# A nanobody against the beta subunit of indolepyruvate:ferredoxin oxidoreductase

A phenylalanine in a surface loop stood out at this site, an aromatic ring among glycine-rich loops and the edges of helices. It belonged to the target, the beta subunit of a bacterial indolepyruvate:ferredoxin oxidoreductase, and the binder was a nanobody. All structures and binding effects described here came from computation, and none was measured in a laboratory.

Target sequence: MTGGEQLIISGVGGQGILFVTRILAETAIRNGMPVMTSETHGMAQRGGVVISHLKAGEFSSPLVRPGRADGLLAMKEENIALHRHFLRPGGWIVANASRVPAGLEGHLVHVIDADALALEIGSPQAVNLILLGFALARLTDAGLFCSTHQVIATIERRLGEKGALRAASLKALRLGMERAEA

Starting nanobody: QVQLVESGGGSVQAGGSLRLSCAASGYTDNLNRMGWFRQAPGKEREGVAALLTGDGRTYYADSVKGRFTVSLDNAKNTVYLQMNSLKPEDTALYYCAASGWPRGDLLSRGYYGYWGQGTQVTVSA

Co-folded model of the target and the binder:
């Protein structure tokens, strides 16, 4: 057993899927975790749907095969139905949705209405980081491959001198983490 | 980045002892685990012994329990592998490894992204 984790990150264009993917990949690199992503190869986008494949660990190809993903991070509720076939039995789902959809027996499912939270703070583009923060905090034992501390450090390093964007990004992330604890 | 440099390899007769050292340099504050792997010719790299840098808990492959001891000198960022009662089957290229991975089996190589060049251990019958 060589170890590792495989993730699908999905949503639609404009939701910052690639930013979340880049944050997770940079977190892996900064912390000595092998990582591959497939968004650098222009993976298929159908009808505005965006998919990132992320593999942390020792892997020989960038694409997550059906039935192999440890987790699905879904920026829209509709992406659950579209991409759940990637999940292994027992894989986790963290999604931007107002309620847990039916038919997800056998998966660990957590939902947060990140659209509503983004509106409350006046930042519609905060959905992606609210969802990431929620996932990081809610999945502590079930295993997103990195920790909240590691992701925060990555955001601070990446956005360094862009103080307003950094503050907004961390605010969104922390809002998601706080809702995981409630 | 983190650099890992192994030393202390060599040849010894069965029953003998060797002590391997691995000096870590660079951004070592991000590390959560350090350990030793080995690779015999034609075989997969396998976990030997590892520790968590935070609380010092150690983990060993069954084939080396009771004979090998892994330890960490935090002040020098150096991990050691004391190898006693060596057997010909312990002959391999030994690698130091490290990562910031927060969970997962400490003896599985997929949880490590920093690797040294390796130091050869040869045990004669």
């Amino acid at each position: 057993m060589t170890g590792g984790e495989q993730l699908i990150i999905s949503g639609v264009g404009g939701q910052g899927i690639l930013f979340v993917t880049r944050i997770l990949a940079e977190t892996a690199i900064r912390n000595g975790m092998p990582v591959m992503t497939s968004e650098t190869h222009g993976m298929a986008q159908r009808g505005g749907v965006v998919i990132s494949h992320l593999k942390a660990g020792e892997f020989s190809s960038p694409l997550v095969r059906p039935g192999r993903a440890d987790g699905l991070l879904a920026m829209k509720e509709e992406n659950i139905a579209l991409h759940r076939h990637f999940l292994r039995p027992g894989g986790w789902i963290v999604a931007n949705a107002s309620r847990v959809p039916a038919g997800l027996e056998g998966h660990l499912v957590h939902v947060i209405d990140a659209d509503a939270l983004a509106l409350e703070i006046g930042s519609p583009q905060a959905v992606n980081l609210i969802l990431l923060g929620f996932a990081l905090a809610r999945l502590t034992d079930a295993g997103l491959f990195c920790s909240t501390h590691q992701v925060i450090a990555t955001i601070e390093r990446r956005l360094g001198e862009k103080g307003a964007l950094r503050a907004a990004s961390l605010k969104a992330l922390r809002l998601g983490m706080e809702r995981a604890e409630a | 980045q983190v650099q890992l440099v192994e030393s202390g390899g060599g040849s010894v007769q069965a029953g003998g002892s060797l002590r391997l050292s691995c000096a870590a340099s660079g951004y070592t504050d991000n590390l959560n685990r350090m350990g030793w792997f080995r690779q015999a010719p034609g075989k997969e790299r396998e976990g030997v012994a590892a520790l968590l840098t935070g609380d010092g808990r150690t983990y060993y492959a069954d084939s080396v329990k009771g004979r090998f001891t892994v330890s960490l000198d935090n002040a020098k960022n150096t991990v050691y592998l004391q190898m006693n009662s060596l057997k010909p089957e312990d002959t391999a290229l030994y690698y130091c490894a490290a990562s910031g991975w927060p969970r997962g089996d400490l003896l599985s190589r997929g949880y490590y992204g920093y690797w040294g060049q390796g130091t050869q251990v040869t045990v004669s019958a």

Numbering is sequential along each chain, without an antibody numbering scheme. In the starting model, CDR3 made most of the interface. Its Trp101 and Pro102 lay against that phenylalanine, target Phe145, while Arg109 formed a salt bridge with target Glu58. Much of the rest was hydrogen bonding to the target's backbone, including a bond from Asn30 in CDR1. Each trial edited the best design so far, called the parent, and was compared with it.

## Trial 1: p.Tyr112Phe

With p.Tyr112Phe, computed binding went down sharply. Binder Tyr112 had only brushed target Gly32 and Pro34, yet without its hydroxyl the nanobody could not be placed reliably. Such light contacts did not explain the loss. The hydroxyl may have helped support CDR3 itself.

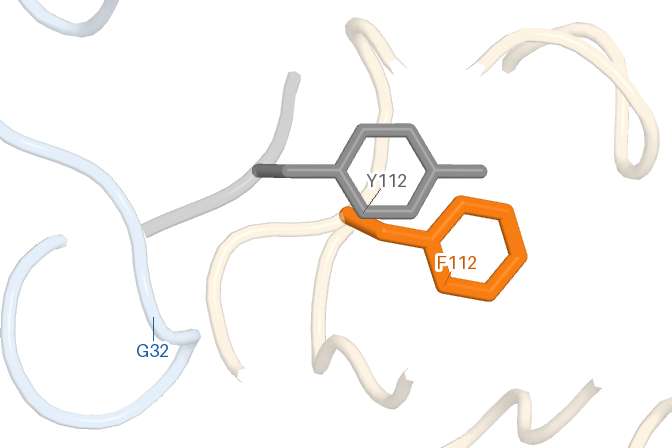
The p.Tyr112Phe edit beside target Gly32, with the old side chain in gray, the new one in orange and target residues in blue. The close-ups each come from a single predicted structure, whose polar contacts are dashed; the text counts only contacts that most of the models share.

## Trial 2: p.Trp101Phe

The p.Trp101Phe edit was predicted to weaken binding greatly. The binder's indole had spanned target Gly4, Met33, Ala56, Gly57 and Phe145, and the variant had no dependable docking position. Phenylalanine kept the aromatic character, but its smaller ring probably covered too little of this broad, largely nonpolar patch.

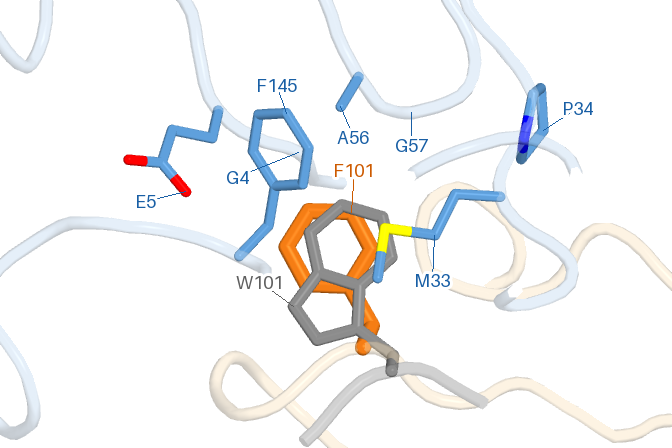
Close-up of p.Trp101Phe with target Gly4, Met33, Ala56, Gly57 and Phe145.

## Trial 3: p.Gly100Ser

The calculation strongly disfavored p.Gly100Ser. Binder Gly100 had used its backbone to hydrogen-bond with the backbone of target Asn31 and with Gln150. With serine, the arrangement of the complex became uncertain. Even a small side chain may have crowded this close approach or disturbed a bend that suited glycine.

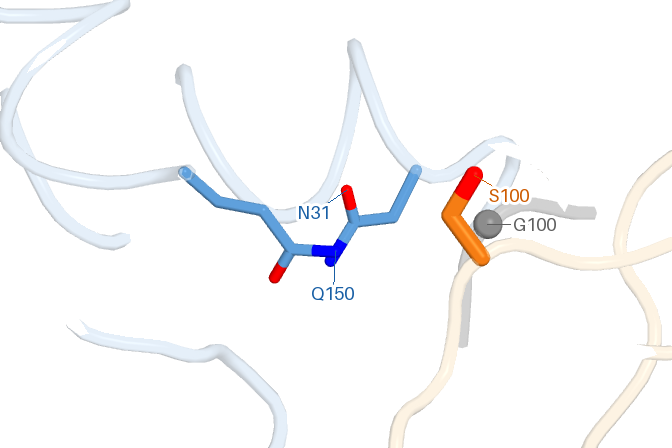
The p.Gly100Ser edit near target Asn31 and Gln150.

## Trial 4: p.Tyr114Asn

Computed binding went up with p.Tyr114Asn. The binder's tyrosine had rested on target Gly32, which asparagine only grazed. Elsewhere, binder Ser99 gained a hydrogen bond to the Gly32 backbone, and Arg103 came against target Asp141. Removing the bulky ring plausibly let CDR3 settle into a better fit. This variant became the parent.

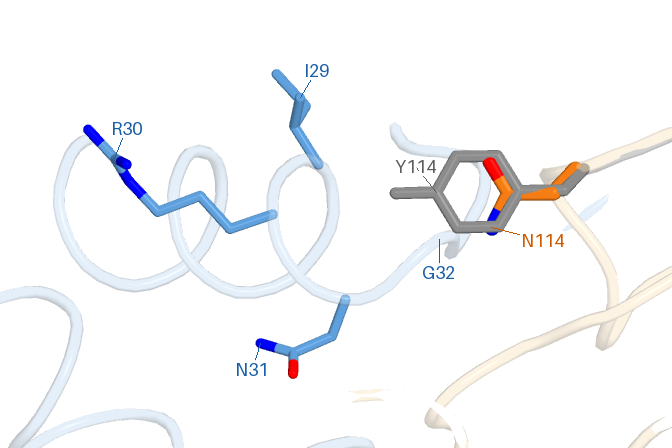
The p.Tyr114Asn edit alongside target Ile29, Arg30, Asn31 and Gly32.

## Trial 5: p.Arg57Ser

The p.Arg57Ser edit was predicted to be neutral. Neither arginine nor serine at this CDR2 position kept up any contact with the target, which was consistent with the loss of a long, charged side chain mattering so little. The parent retained Arg57.

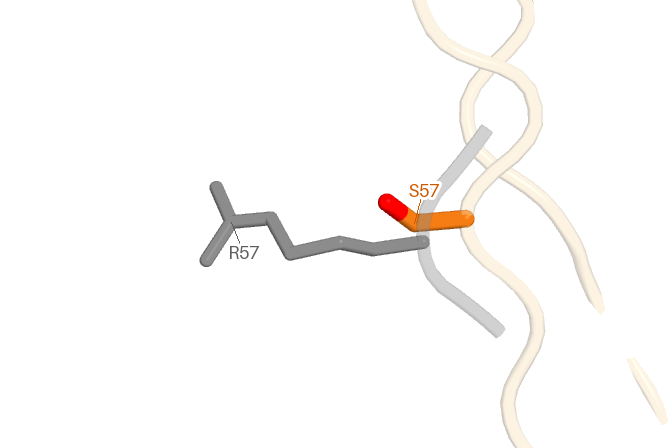
Close-up of p.Arg57Ser, with no target residue near enough to be drawn.

## Trial 6: p.Asn30Ile

In CDR1, p.Asn30Ile was predicted to be highly deleterious. The binder's asparagine had hydrogen-bonded to the backbone of target Arg30 while lying against target Asn31. Isoleucine preserved the Asn31 contact but lost the hydrogen bond, having no polar side-chain atoms. That bond therefore seemed to be the valuable part of the interaction.

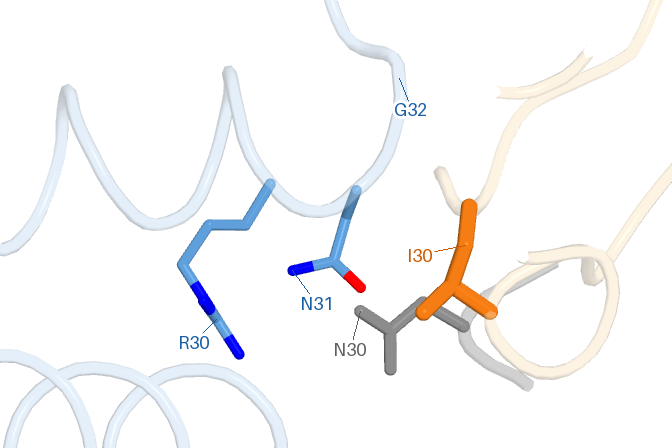
The p.Asn30Ile edit facing target Arg30, Asn31 and Gly32.

## Trial 7: p.Gly113Arg

Computed binding fell steeply with p.Gly113Arg. Binder Gly113 had shared a main-chain hydrogen bond with target Gly32, and the arginine variant gave no trustworthy model of the complex. Two glycines can bring their backbones very close, so there was probably no room for a long, charged side chain.

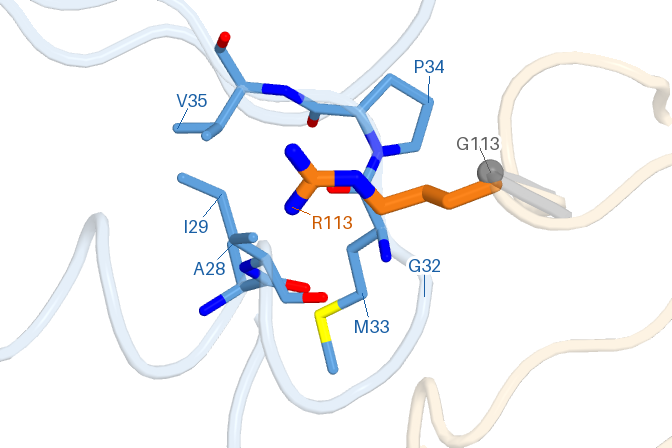
The p.Gly113Arg variant laid onto the parent's pose, near target Gly32, Met33 and Pro34.

## Trial 8: p.Tyr111Pro

The calculation favored p.Tyr111Pro. Proline sat against target Gly3 as the tyrosine had, and binder Trp101 lost its contact with target Gly57, so the contacts alone did not account for the gain. Proline restricts backbone rotation and may have held CDR3 in a shape suited to the target's N-terminus. The edit joined p.Tyr114Asn in the parent.

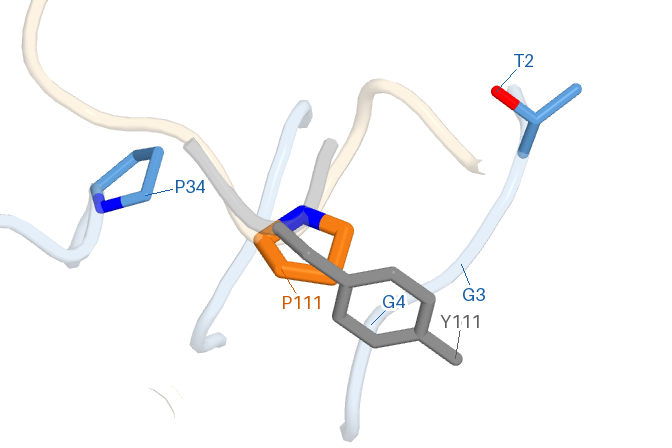
Close-up of p.Tyr111Pro with target Thr2, Gly3, Gly4 and Pro34.

## Trial 9: p.Gly110Asp

The p.Gly110Asp edit was predicted to be severely damaging. Binder Gly110 had paired its backbone with that of target Thr2, whereas the aspartate variant could not be positioned with any certainty. The added side chain may have obstructed that pairing, and its negative charge may have been unwelcome near target Glu58.

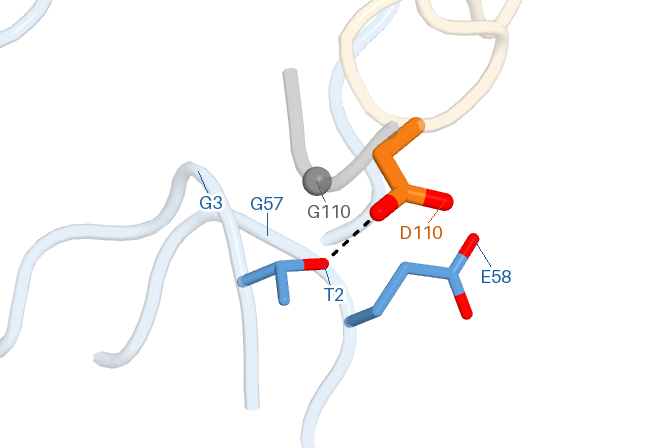
The p.Gly110Asp edit among target Thr2, Gly3, Gly57 and Glu58.

## Trial 10: p.Ala98Val

A large drop in computed binding followed p.Ala98Val. Binder Ala98, at the base of CDR3, had made only glancing contact with target Gly32, too little to explain why the valine variant lacked a reliable binding mode. One possibility was that the branched side chain disturbed the nanobody's own packing and shifted the loop.

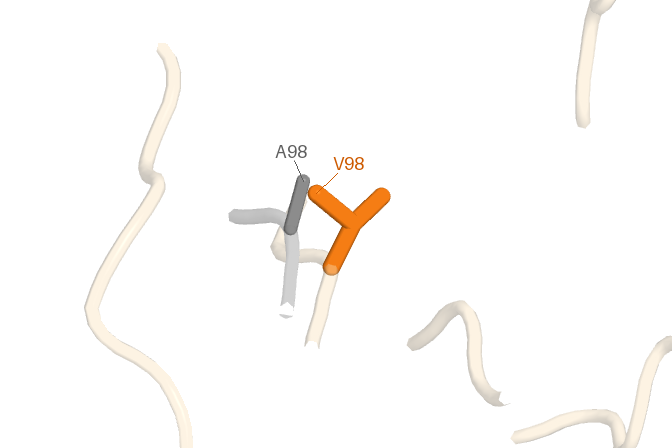
Close-up of p.Ala98Val, where no target residue lies within drawing range.

## Trial 11: p.Ser108Thr

The p.Ser108Thr edit was predicted to be tolerated, with essentially no change in binding. Binder Ser108 had hydrogen-bonded to the backbone of target Met1 in the starting model, but in this parent it merely skimmed Thr2 and Gly3. Threonine made firmer contact with Thr2, apparently too little to matter, and serine stayed.

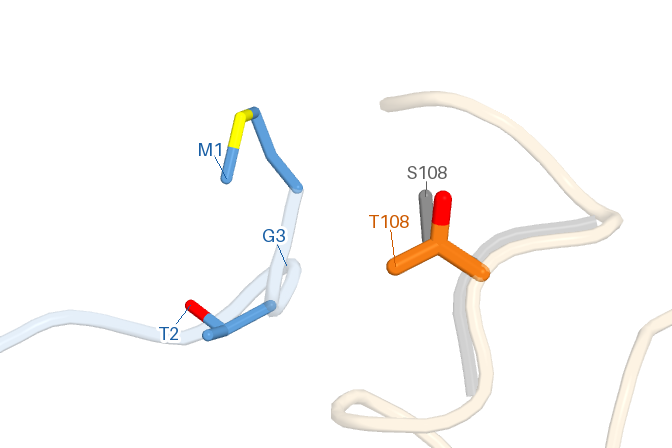
The p.Ser108Thr edit next to target Met1, Thr2 and Gly3.

## Trial 12: p.Pro102Phe

The p.Pro102Phe edit was heavily disfavored by the calculation. The binder's compact proline had nestled against target Phe145, Cys146 and Ser147. With phenylalanine, no convincing complex emerged. The large ring may not have fitted against this loop, and removing proline may also have loosened the backbone next to binder Trp101.

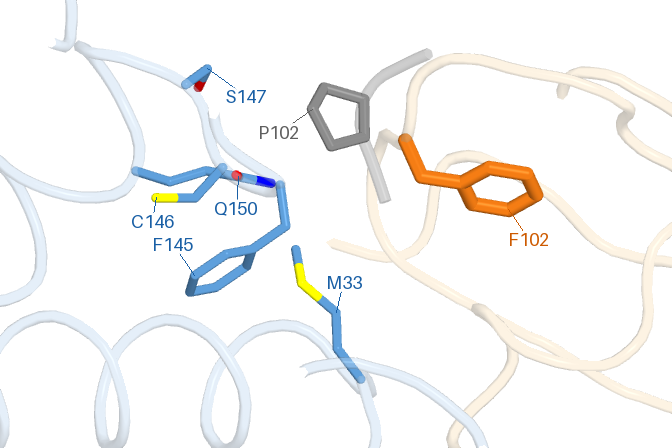
The p.Pro102Phe variant laid onto the parent's pose, with target Met33, Phe145, Cys146, Ser147 and Gln150.

## Trial 13: p.Ser108Gly

Binding was predicted to weaken markedly with p.Ser108Gly. Although the binder's serine had touched target Thr2 and Gly3 only lightly, the glycine variant's placement was unreliable. Since threonine had been tolerated, a reasonable inference was that the position needed a side chain, perhaps to keep the loop from becoming too flexible.

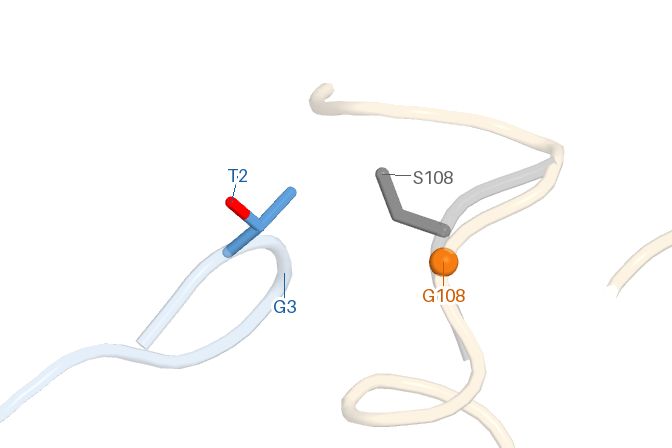
Close-up of p.Ser108Gly beside target Thr2 and Gly3.

## Trial 14: p.Asn30Tyr

With p.Asn30Tyr, computed binding dropped far below the parent's. The binder's asparagine had bonded to the backbone of target Arg30 and touched Asn31, while tyrosine left the docking unresolved. Tyrosine can donate a hydrogen bond, but from much farther out. Together with isoleucine, it suggested a need for a short polar side chain.

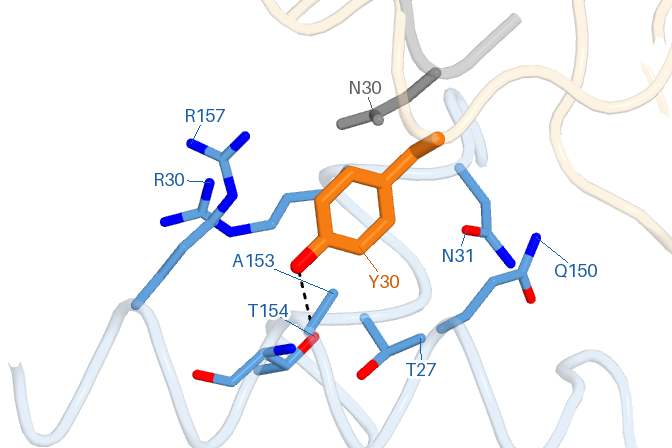
The p.Asn30Tyr edit with target Thr27, Arg30, Asn31, Gln150 and Arg157.

## Trial 15: p.Trp101Met

The p.Trp101Met edit was predicted to be strongly deleterious. In this parent, the binder's tryptophan covered target Gly4, Met33, Ala56 and Phe145, and methionine yielded no well-defined complex. Neither a flexible hydrophobic chain nor the earlier phenyl ring had replaced it, pointing to the size and flat shape of the indole.

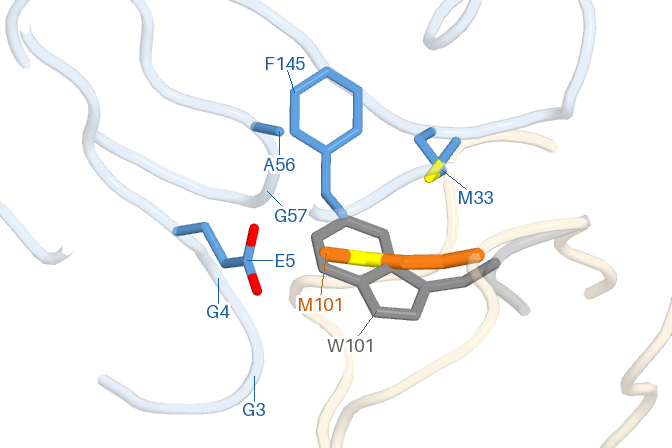
Close-up of p.Trp101Met among target Gly4, Met33, Ala56, Gly57 and Phe145.

## Trial 16: p.Ser108Gln

The p.Ser108Gln edit was predicted to strengthen binding. Where the binder's serine had skimmed target Thr2 and Gly3, glutamine lay firmly against both. Its greater reach probably let it cover more of the N-terminus than threonine had, while its polar tip suited an exposed edge. It was carried forward with p.Tyr111Pro + p.Tyr114Asn.

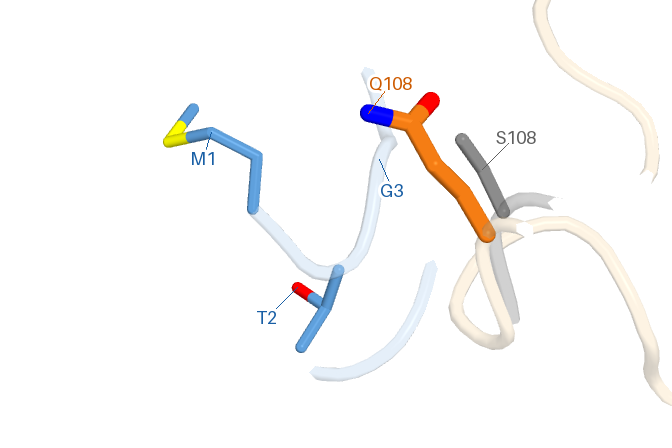
The p.Ser108Gln edit alongside target Met1, Thr2 and Gly3.

## Trial 17: p.Pro111Lys

Computed binding went down with p.Pro111Lys. The binder's proline had sat against target Gly3, but lysine only grazed Thr2, Gly3, Gly4, Gly32 and Pro34. Binder Trp101 regained target Gly57, while Gln108 lost its contact with target Thr2 and Arg109 lost its backbone hydrogen bond to that residue. These losses fitted the idea that proline organized this stretch of CDR3, and the parent kept it.

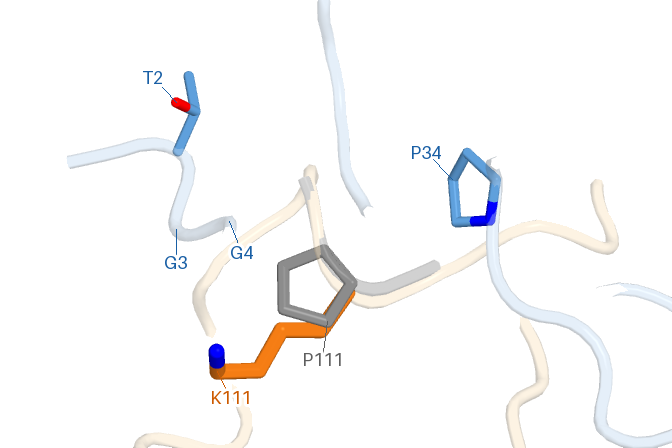
Close-up of p.Pro111Lys with target Thr2, Gly3, Gly4 and Pro34.

## The resulting design

The best design carried p.Ser108Gln + p.Tyr111Pro + p.Tyr114Asn, all in CDR3. Its computed binding was far above that of the starting nanobody, and its interface was modelled with confidence.

Final nanobody: QVQLVESGGGSVQAGGSLRLSCAASGYTDNLNRMGWFRQAPGKEREGVAALLTGDGRTYYADSVKGRFTVSLDNAKNTVYLQMNSLKPEDTALYYCAASGWPRGDLLQRGPYGNWGQGTQVTVSA

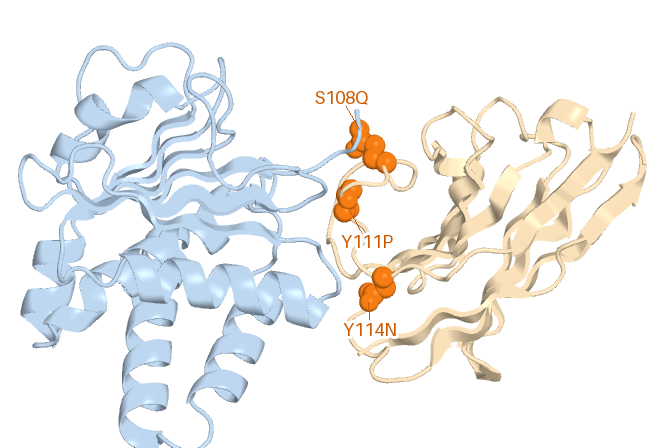
The whole final complex, with the target in pale blue, the binder in pale orange and the side chains that differ from the start as orange spheres.

## What the target wants from a binder

The predictions favored binder Trp101 across target Gly4, Met33, Ala56 and Phe145, with the compact Pro102 against Phe145 and Cys146. They also favored access to the target's backbone: binder Gly100, Gly110 and Gly113 paired with target Asn31, Thr2 and Gly32, respectively, and the short amide of binder Asn30 reached target Arg30. Binder Ser99 bonded to target Gly32, Arg103 to Leu144, and Arg109 formed the salt bridge with Glu58, though these positions were never varied.

Along the target's N-terminus, the calculation preferred the reach of glutamine at binder position 108 and the rigidity of proline at 111. At 114, the smaller, polar asparagine did better than tyrosine. The predictions argued against side chains on the interface glycines, smaller residues at 101, hydrophobic or aromatic ones at 30, extra bulk at 98 or 102, and flexible glycine at 108 or lysine at 111. They also favored keeping the hydroxyl of binder Tyr112, despite how lightly that residue touched the target.